# Shaping a minibinder for a nucleotidyl transferase domain protein

The surface this binder covers is mostly loop, with a short stretch of helix. It offers aromatic rings, small nonpolar side chains, a few charges and exposed backbone. It belongs to a polymerase nucleotidyl transferase domain-containing protein from Eubacteriales, of which the sequence below may be a single domain.

Target sequence: MRHSWKCVTNERFKNQQYIFPTQQADVLRLVQGAKNDHNVKRIIIFGSSVTAQCNPWSDIDVYFEEEKDLLHFSFAGIEAAVDFWTNFTVDEALLAEIEEKGVCVYER

The binder has 67 residues and three helices.

Starting sequence: NSDSSNPGVNRALARAIQEARRVPGLSEKERFRLFIQLLEQALENGDFSPDEREVLRELIEEFKAKQ

Computed backbone of the complex, before any changes:
């Protein structure tokens, strides 16, 4: 059902083929950060980044599922603008959309 | 190897994004077309490994198909 793209990074991450190619390096950096942060349980990418309608300059919409509400993330070295939500900040309707249409790129 | 196996592709993508964004007065469709054109020029003129060329060529084809 989802459009599948060529994977353009040397290190692979979960479901990378569903991420618009110009954003894969940025998403990989988020995944790499999560591997070093035990508070992060899942990362789900949603919005245009996981659709065929994405363009190279689109924002990345990110959902972080956290164990504790720490509210601190580093986006250093990421080219795209990141709009983020957590399980502590998201409302019920948005969470349902994220769970239905999002692409899980990291899970502990 | 901590770098991408296709570092030339990532550099070409980043450069094409920057160059396409700098041109004023384009619609989103026109800007995406310019982005694709810049990638085609990079493929023609750039120094890429054989694997990088294949990846970039396939990406360009995919981008053209979504137009």
């Amino acid at each position: 059902m989802r459009h599948s793209w060529k994977c353009v990074t040397n290190e692979r991450f979960k479901n990378q083929q569903y991420i618009f190619p110009t954003q894969q390096a940025d998403v990989l950096r988020l995944v790499q950060g999560a591997k070093n942060d035990h508070n992060v349980k899942r990362i789900i990418i949603f919005g245009s980044s996981v659709t065929a309608q994405c363009n190279p300059w689109s924002d990345i919409d990110v959902y972080f599922e956290e164990e504790k509400d720490l509210l601190h993330f580093s986006f250093a070295g990421i080219e795209a603008a990141v709009d983020f939500w957590t399980n502590f900040t998201v409302d019920e309707a948005l969470l349902a959309e994220i769970e239905e249409k999002g692409v899980c790129v990291y899970e502990r | 190897n901590s770098d991408s196996s296709n570092p030339g592709v990532n550099r070409a993508l980043a450069r094409a994004i920057q160059e396409a964004r700098r041109v004023p007065g384009l619609s989103e469709k026109e800007r995406f077309r310019l982005f694709i054109q810049l990638l085609e020029q990079a493929l023609e003129n750039g120094d890429f490994s054989p694997d990088e060329r294949e990846v970039l060529r396939e990406l360009i084809e995919e981008f053209k198909a979504k137009q």

All structures and binding outcomes here come from prediction, and none has been measured. Each mutant is made from the running best and compared with it.

## 1. Ser4 and Glu62

Does changing serine 4 to leucine and glutamate 62 to arginine improve recognition of the target?

Result: No; predicted recognition is essentially unaffected. The binder's Ser4, in a loop, rests against target Asn10, which leucine only grazes. In helix 3, Arg62 keeps glutamate's contact with target Trp5 and adds a hydrogen bond to the backbone of target Ser4. The effects may cancel, or both may be small. The starting design remains the running best.

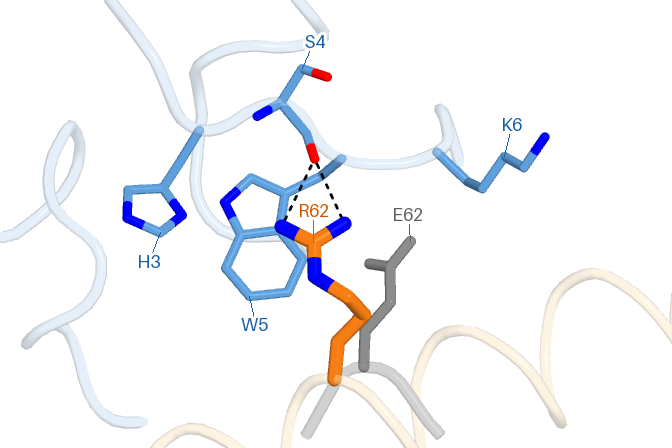
Glutamate 62 to arginine, with the old side chain in gray, the new one in orange, and target His3, Ser4, Trp5 and Lys6 in blue. Only one of the repeated predictions is pictured each time, with dashes for its possible hydrogen bonds; only those that persist from model to model count as bonds in the text.

## 2. Leu13, Arg31 and Glu58

What affinity change is expected from leucine 13 to valine, arginine 31 to tyrosine and glutamate 58 to arginine?

Result: A predicted decrease, so the mutations are dropped. Beforehand, Leu13 brushes target Thr22, Arg31 lies against target Trp57, and Glu58 forms a salt bridge with target Lys6. The mutant cannot be placed reliably, leaving its contacts unknown. An arginine facing that lysine could be repelled, but any of the mutations may contribute.

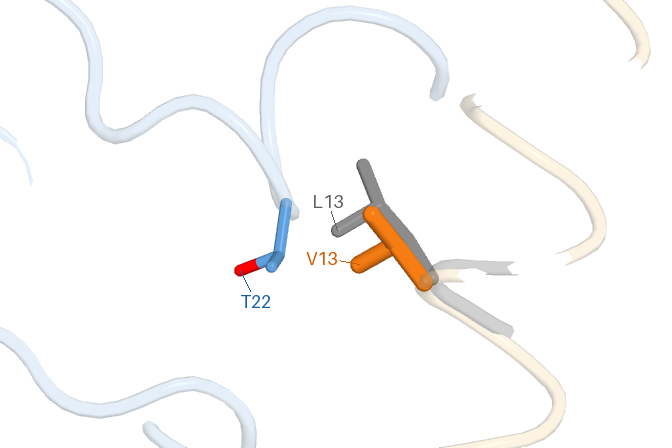
Leucine 13 to valine near target Thr22, with the mutant overlaid on the earlier design's pose.

## 3. Glu28

Does the glutamate 28 to glycine mutant gain or lose affinity compared with the running best?

Result: Neither; modelled affinity is conserved. Glu28, in helix 2, only skims target Asn55 and Trp57, and glycine makes no lasting contact. The side chain seems to contribute little in this design, which stays the running best.

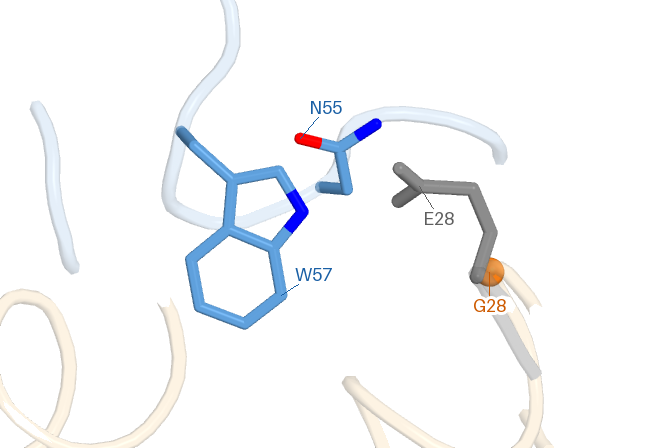
Glutamate 28 to glycine beside target Asn55 and Trp57.

## 4. Ile17, Arg21 and Glu62

Should isoleucine 17 to threonine, arginine 21 to lysine and glutamate 62 to glutamine be considered a gain-of-binding combination?

Result: Yes, it gains greatly in predicted binding and becomes the running best. In helix 1, Thr17 keeps isoleucine's contact with target Pro56 but not Thr22, and Lys21 takes arginine's place against target Trp57. Binder Phe35 loses its contact with that tryptophan.

Gln62 still lies on target Trp5 and now hydrogen bonds to the backbone of target Ser4 and Lys6. Its amide can donate hydrogen bonds, as a charged glutamate cannot. This is a plausible source of the gain, though the mutations are not tested separately.

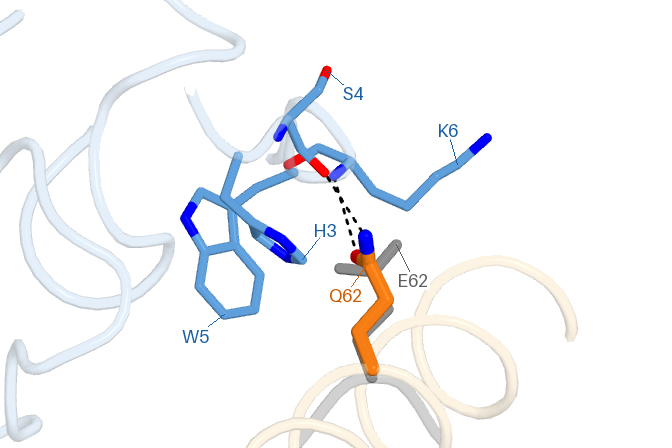
Glutamate 62 to glutamine beside target His3, Ser4, Trp5 and Lys6.

## 5. Asn6, Glu58 and Phe63

Do asparagine 6 to arginine, glutamate 58 to tyrosine and phenylalanine 63 to tryptophan confer improved recognition?

Result: No, predicted recognition worsens sharply, and none is kept. Arg6 adds a hydrogen bond to the backbone of target Cys7. Tyr58 touches target Lys6 without glutamate's salt bridge, while Trp63 meets target Trp5, Phe20 and Pro21 as phenylalanine does. Nearby, binder Leu59 leaves target Lys6, and Gln62 loses target Ser4 and Trp5. The bulkier rings may be displacing helix 3.

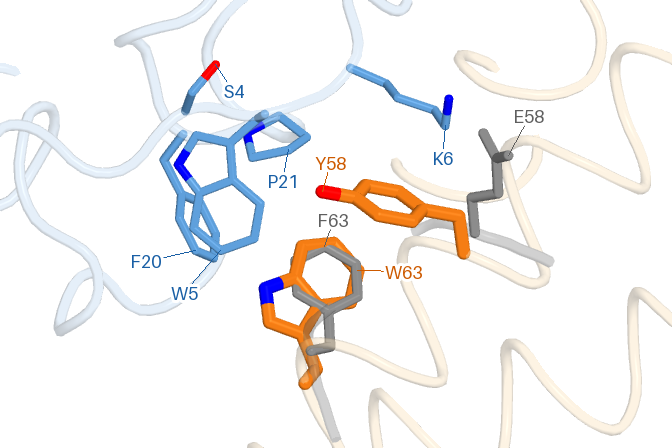
Phenylalanine 63 to tryptophan and glutamate 58 to tyrosine, with target Trp5, Lys6, Phe20 and Pro21.

## 6. Leu13

What is the expected affinity change for leucine 13 to threonine?

Result: A computed decrease, so leucine stays. In the running best, this helix 1 residue nestles against target Val8, Pro21 and Thr22, whereas threonine hardly reaches even Thr22. A shorter, more polar side chain probably leaves this largely nonpolar patch poorly covered.

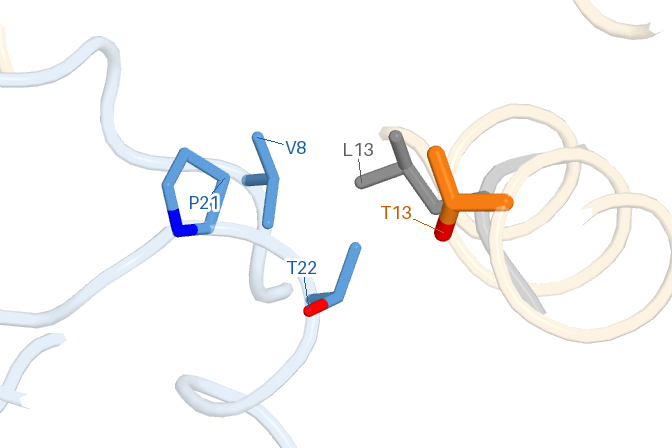
Leucine 13 to threonine beside target Val8, Pro21 and Thr22.

## 7. Glu28 and Phe35

Is affinity gained or lost with glutamate 28 to tyrosine and phenylalanine 35 to alanine?

Result: The mutant loses much predicted affinity and is set aside. In the running best, Glu28 hydrogen bonds to target Asn55 and Trp57; tyrosine simply leans on them. Also in helix 2, Ala35 gives up phenylalanine's contacts with target Thr22 and Pro56. Binder Thr17 picks up target Trp57 as Phe32 loses it, and Leu59 parts from target Lys6. The missing ring, the missing hydrogen bonds or both could be responsible.

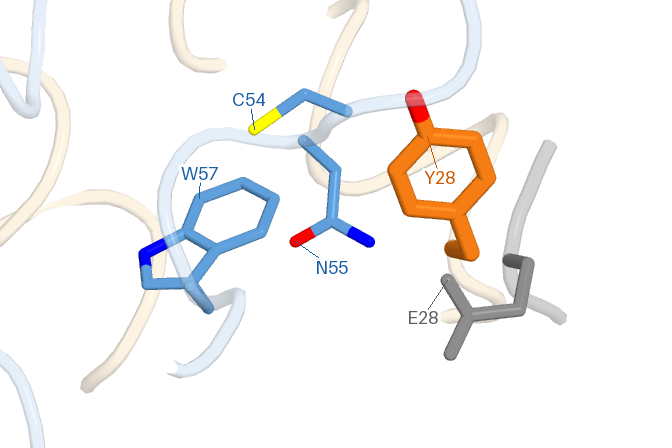
Glutamate 28 to tyrosine beside target Cys54, Asn55 and Trp57.

## 8. Asn6 and Pro7

Should asparagine 6 to leucine with proline 7 to glutamate count as a gain-of-binding mutant?

Result: Yes, it gains predicted binding, and both mutations are carried forward. Early in helix 1, Leu6 retains the backbone hydrogen bond to target Asn10 and adds packing against target Val8 and Thr9. Pro7 scarcely meets the target, and Glu7 has no stable contact. Binder Lys66 trades target Phe20 for Ala52. Leucine's nonpolar contact is the likelier explanation, although replacing proline could also affect the helix.

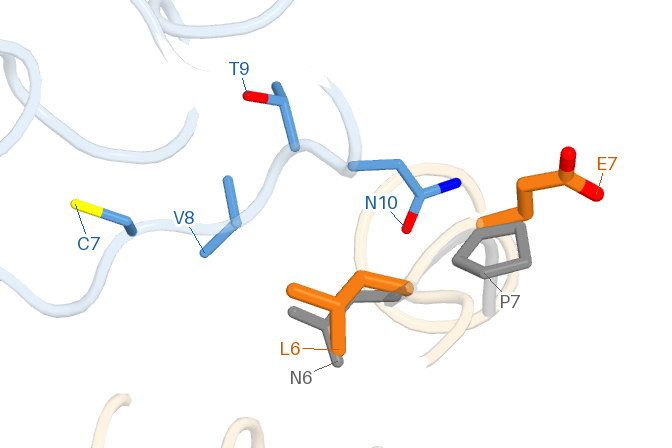
Asparagine 6 to leucine and proline 7 to glutamate, with target Cys7, Val8, Thr9 and Asn10.

## 9. Gln62 and Phe63

Does recognition improve with glutamine 62 to leucine and phenylalanine 63 to glutamine?

Result: No, modelled recognition is far worse, and the running best stands. No dependable pose emerges, so only the old contacts offer clues. Leucine's side chain cannot reproduce the hydrogen bonds to the backbone of target Ser4 and Lys6, and glutamine is probably a poor substitute for a ring among target Trp5, Phe20 and Pro21.

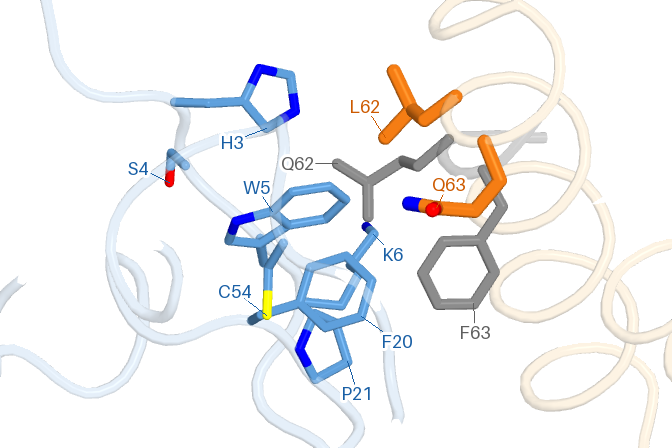
Glutamine 62 to leucine and phenylalanine 63 to glutamine, with target Ser4, Trp5, Lys6, Phe20 and Pro21.

## 10. Ser2

What affinity change is expected for serine 2 to asparagine?

Result: None to speak of is predicted, and serine stays. Ser2, in the binder's opening loop, makes only glancing contact with target Asn10, and asparagine finds no steady partner. There appears to be little to lose here.

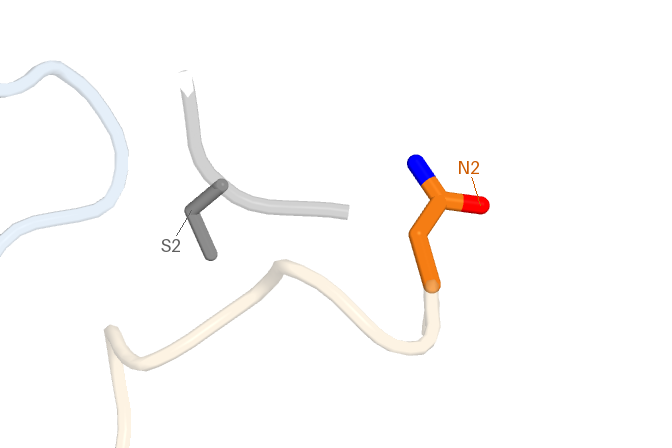
Serine 2 to asparagine, with the old binder overlaid on the new pose and no target residue near enough to draw.

## 11. Gln18, Glu28 and Phe63

Does the binder gain or lose affinity with glutamine 18 to arginine, glutamate 28 to glutamine and phenylalanine 63 to leucine?

Result: It loses a great deal of computed affinity, so the mutant is discarded. Arg18 forms a salt bridge with target Glu79, which glutamine only brushes. However, Gln28 lacks the hydrogen bonds to target Asn55 and Trp57, and Leu63 reaches target Trp5 and Phe20 but not Pro21. Binder Glu58 and Leu59 stop packing against target Lys6, and Leu59 also leaves target Val8. These losses seem to outweigh the new charge pair.

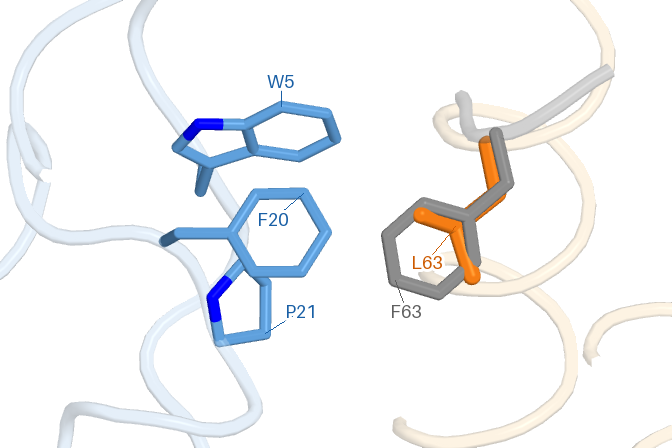
Phenylalanine 63 to leucine beside target Trp5, Phe20 and Pro21.

## 12. Val55

Should valine 55 to histidine be considered a gain-of-binding mutation?

Result: No, its predicted effect is neutral, and valine is retained. Both side chains reach from helix 3 to target Lys6, and histidine adds a hydrogen bond to the backbone of target Cys7. That bond may only repay the cost of taking polar groups out of water.

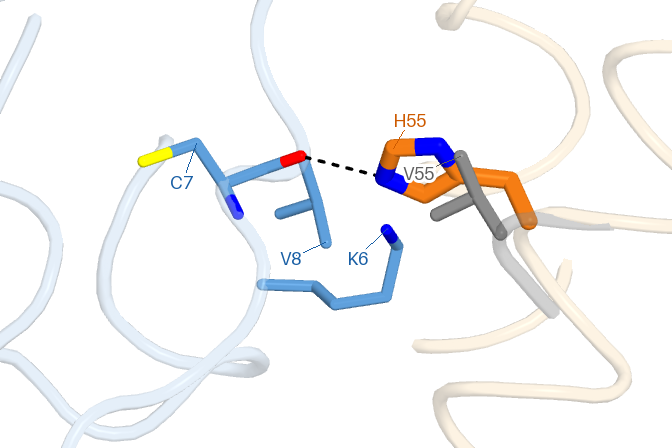
Valine 55 to histidine beside target Lys6, Cys7 and Val8.

## 13. Ser2

Does serine 2 to alanine confer improved recognition of the target?

Result: No; computed recognition is about the same, and the running best is unchanged. Alanine lacks serine's hydroxyl and its faint contact with target Asn10. As with asparagine, the outcome suggests that this position lies outside the working interface.

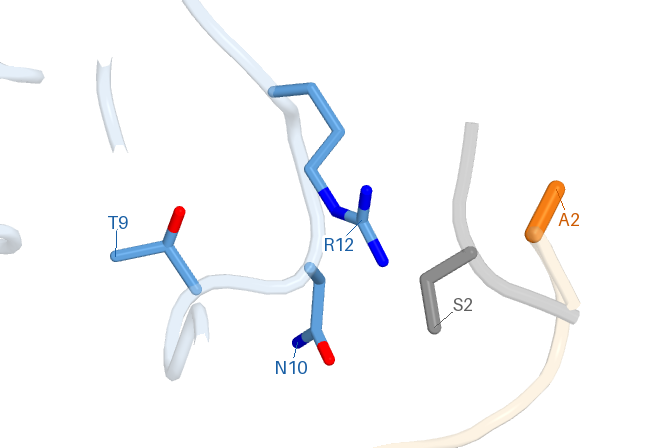
Serine 2 to alanine, with target Thr9, Asn10 and Arg12.

## 14. Phe32

What is the expected affinity change for phenylalanine 32 to aspartate?

Result: A predicted decrease, so phenylalanine remains. Its ring extends from helix 2 onto target Pro56, while aspartate merely skirts target Asn55, Pro56 and Trp57. Aromatic rings pack well against proline, and a short, charged side chain probably cannot replace that contact.

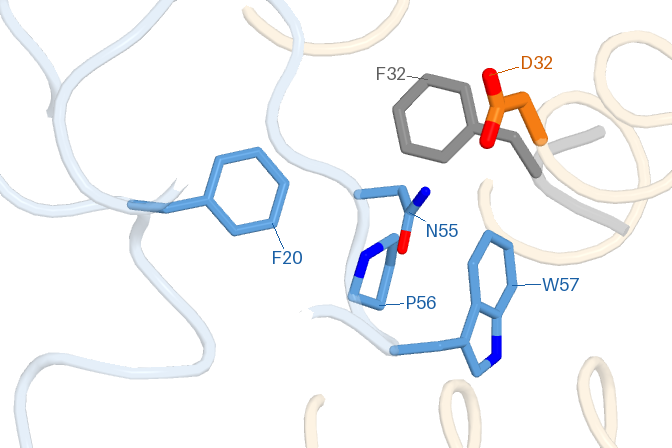
Phenylalanine 32 to aspartate, with target Phe20, Asn55, Pro56 and Trp57.

## 15. Phe32 and Gln62

Do phenylalanine 32 to valine and glutamine 62 to methionine raise or lower affinity relative to the running best?

Result: They lower modelled affinity steeply, and neither is kept. Val32 touches target Trp57 instead of Pro56. Met62 stays on target Trp5 but loses the hydrogen bonds to the target backbone. Binder Leu59 slips off target Lys6, and Lys66 shifts from target Ala52 to Phe20. Nonpolar character alone seems insufficient, though the loss cannot be divided between the mutations.

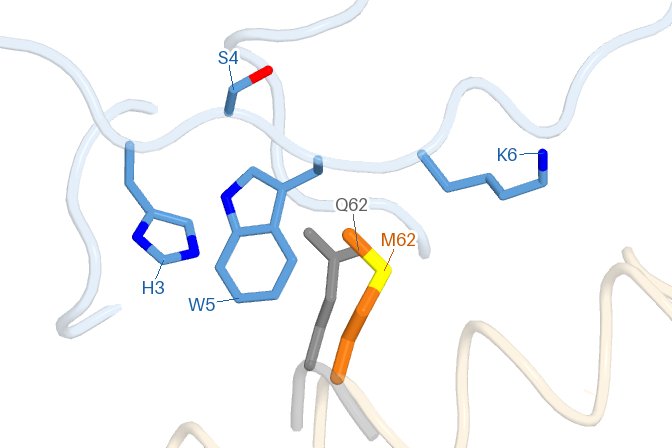
Glutamine 62 to methionine beside target His3, Ser4, Trp5 and Lys6.

## 16. Asn10

Should changing the binder's asparagine 10 to glutamine count as a gain of binding?

Result: Yes, it gains predicted binding and becomes the running best. Both amides hydrogen bond from helix 1 to the backbone of target Val8, so the contacts do not explain the gain. Glutamine's extra length may allow a more comfortable geometry.

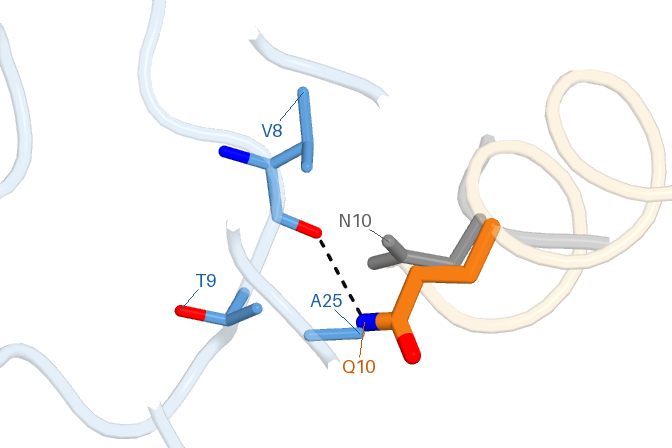
Asparagine 10 to glutamine, with target Val8, Thr9 and Ala25.

## The overall best design

Mutant 16 is the best design, with a confidently modelled interface and far better predicted binding than the start. It carries asparagine 6 to leucine, proline 7 to glutamate, asparagine 10 to glutamine, isoleucine 17 to threonine, arginine 21 to lysine and glutamate 62 to glutamine.

Final sequence: NSDSSLEGVQRALARATQEAKRVPGLSEKERFRLFIQLLEQALENGDFSPDEREVLRELIEQFKAKQ

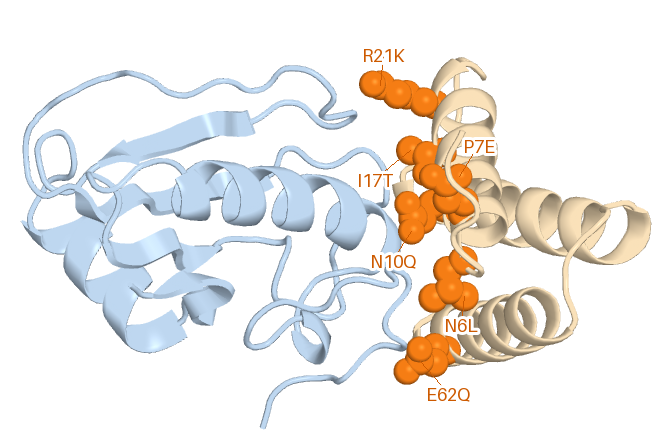
The final complex, with the target in pale blue, the binder in pale orange and side chains that differ from the start as orange spheres.

## What does this target want from a binder?

On helix 3, the predictions favor glutamine at 62, bonding to the backbone of target Ser4 and Lys6, and phenylalanine at 63, against target Trp5, Phe20 and Pro21. Acidic Glu58 and nonpolar Leu59 hold target Lys6. The evidence for these positions comes from combined mutations, so each preference is an inference.

On helix 1, they favor leucines at 6 and 13 around target Val8, with glutamine at 10 reaching its backbone. Binder Thr17, Lys21, Arg31, Phe32 and Phe35 together cover target Pro56 and Trp57. Single mutations directly support Gln10, Leu13 and Phe32.

The predictions disfavor a small polar residue at 13, aspartate at 32, and combinations that replace Phe35 or Phe63, remove Gln62's hydrogen bonds or pull Leu59 off target Lys6. Position 2 appears to offer little, and a new hydrogen bond or salt bridge is no assurance of better predicted binding, especially when existing packing is lost.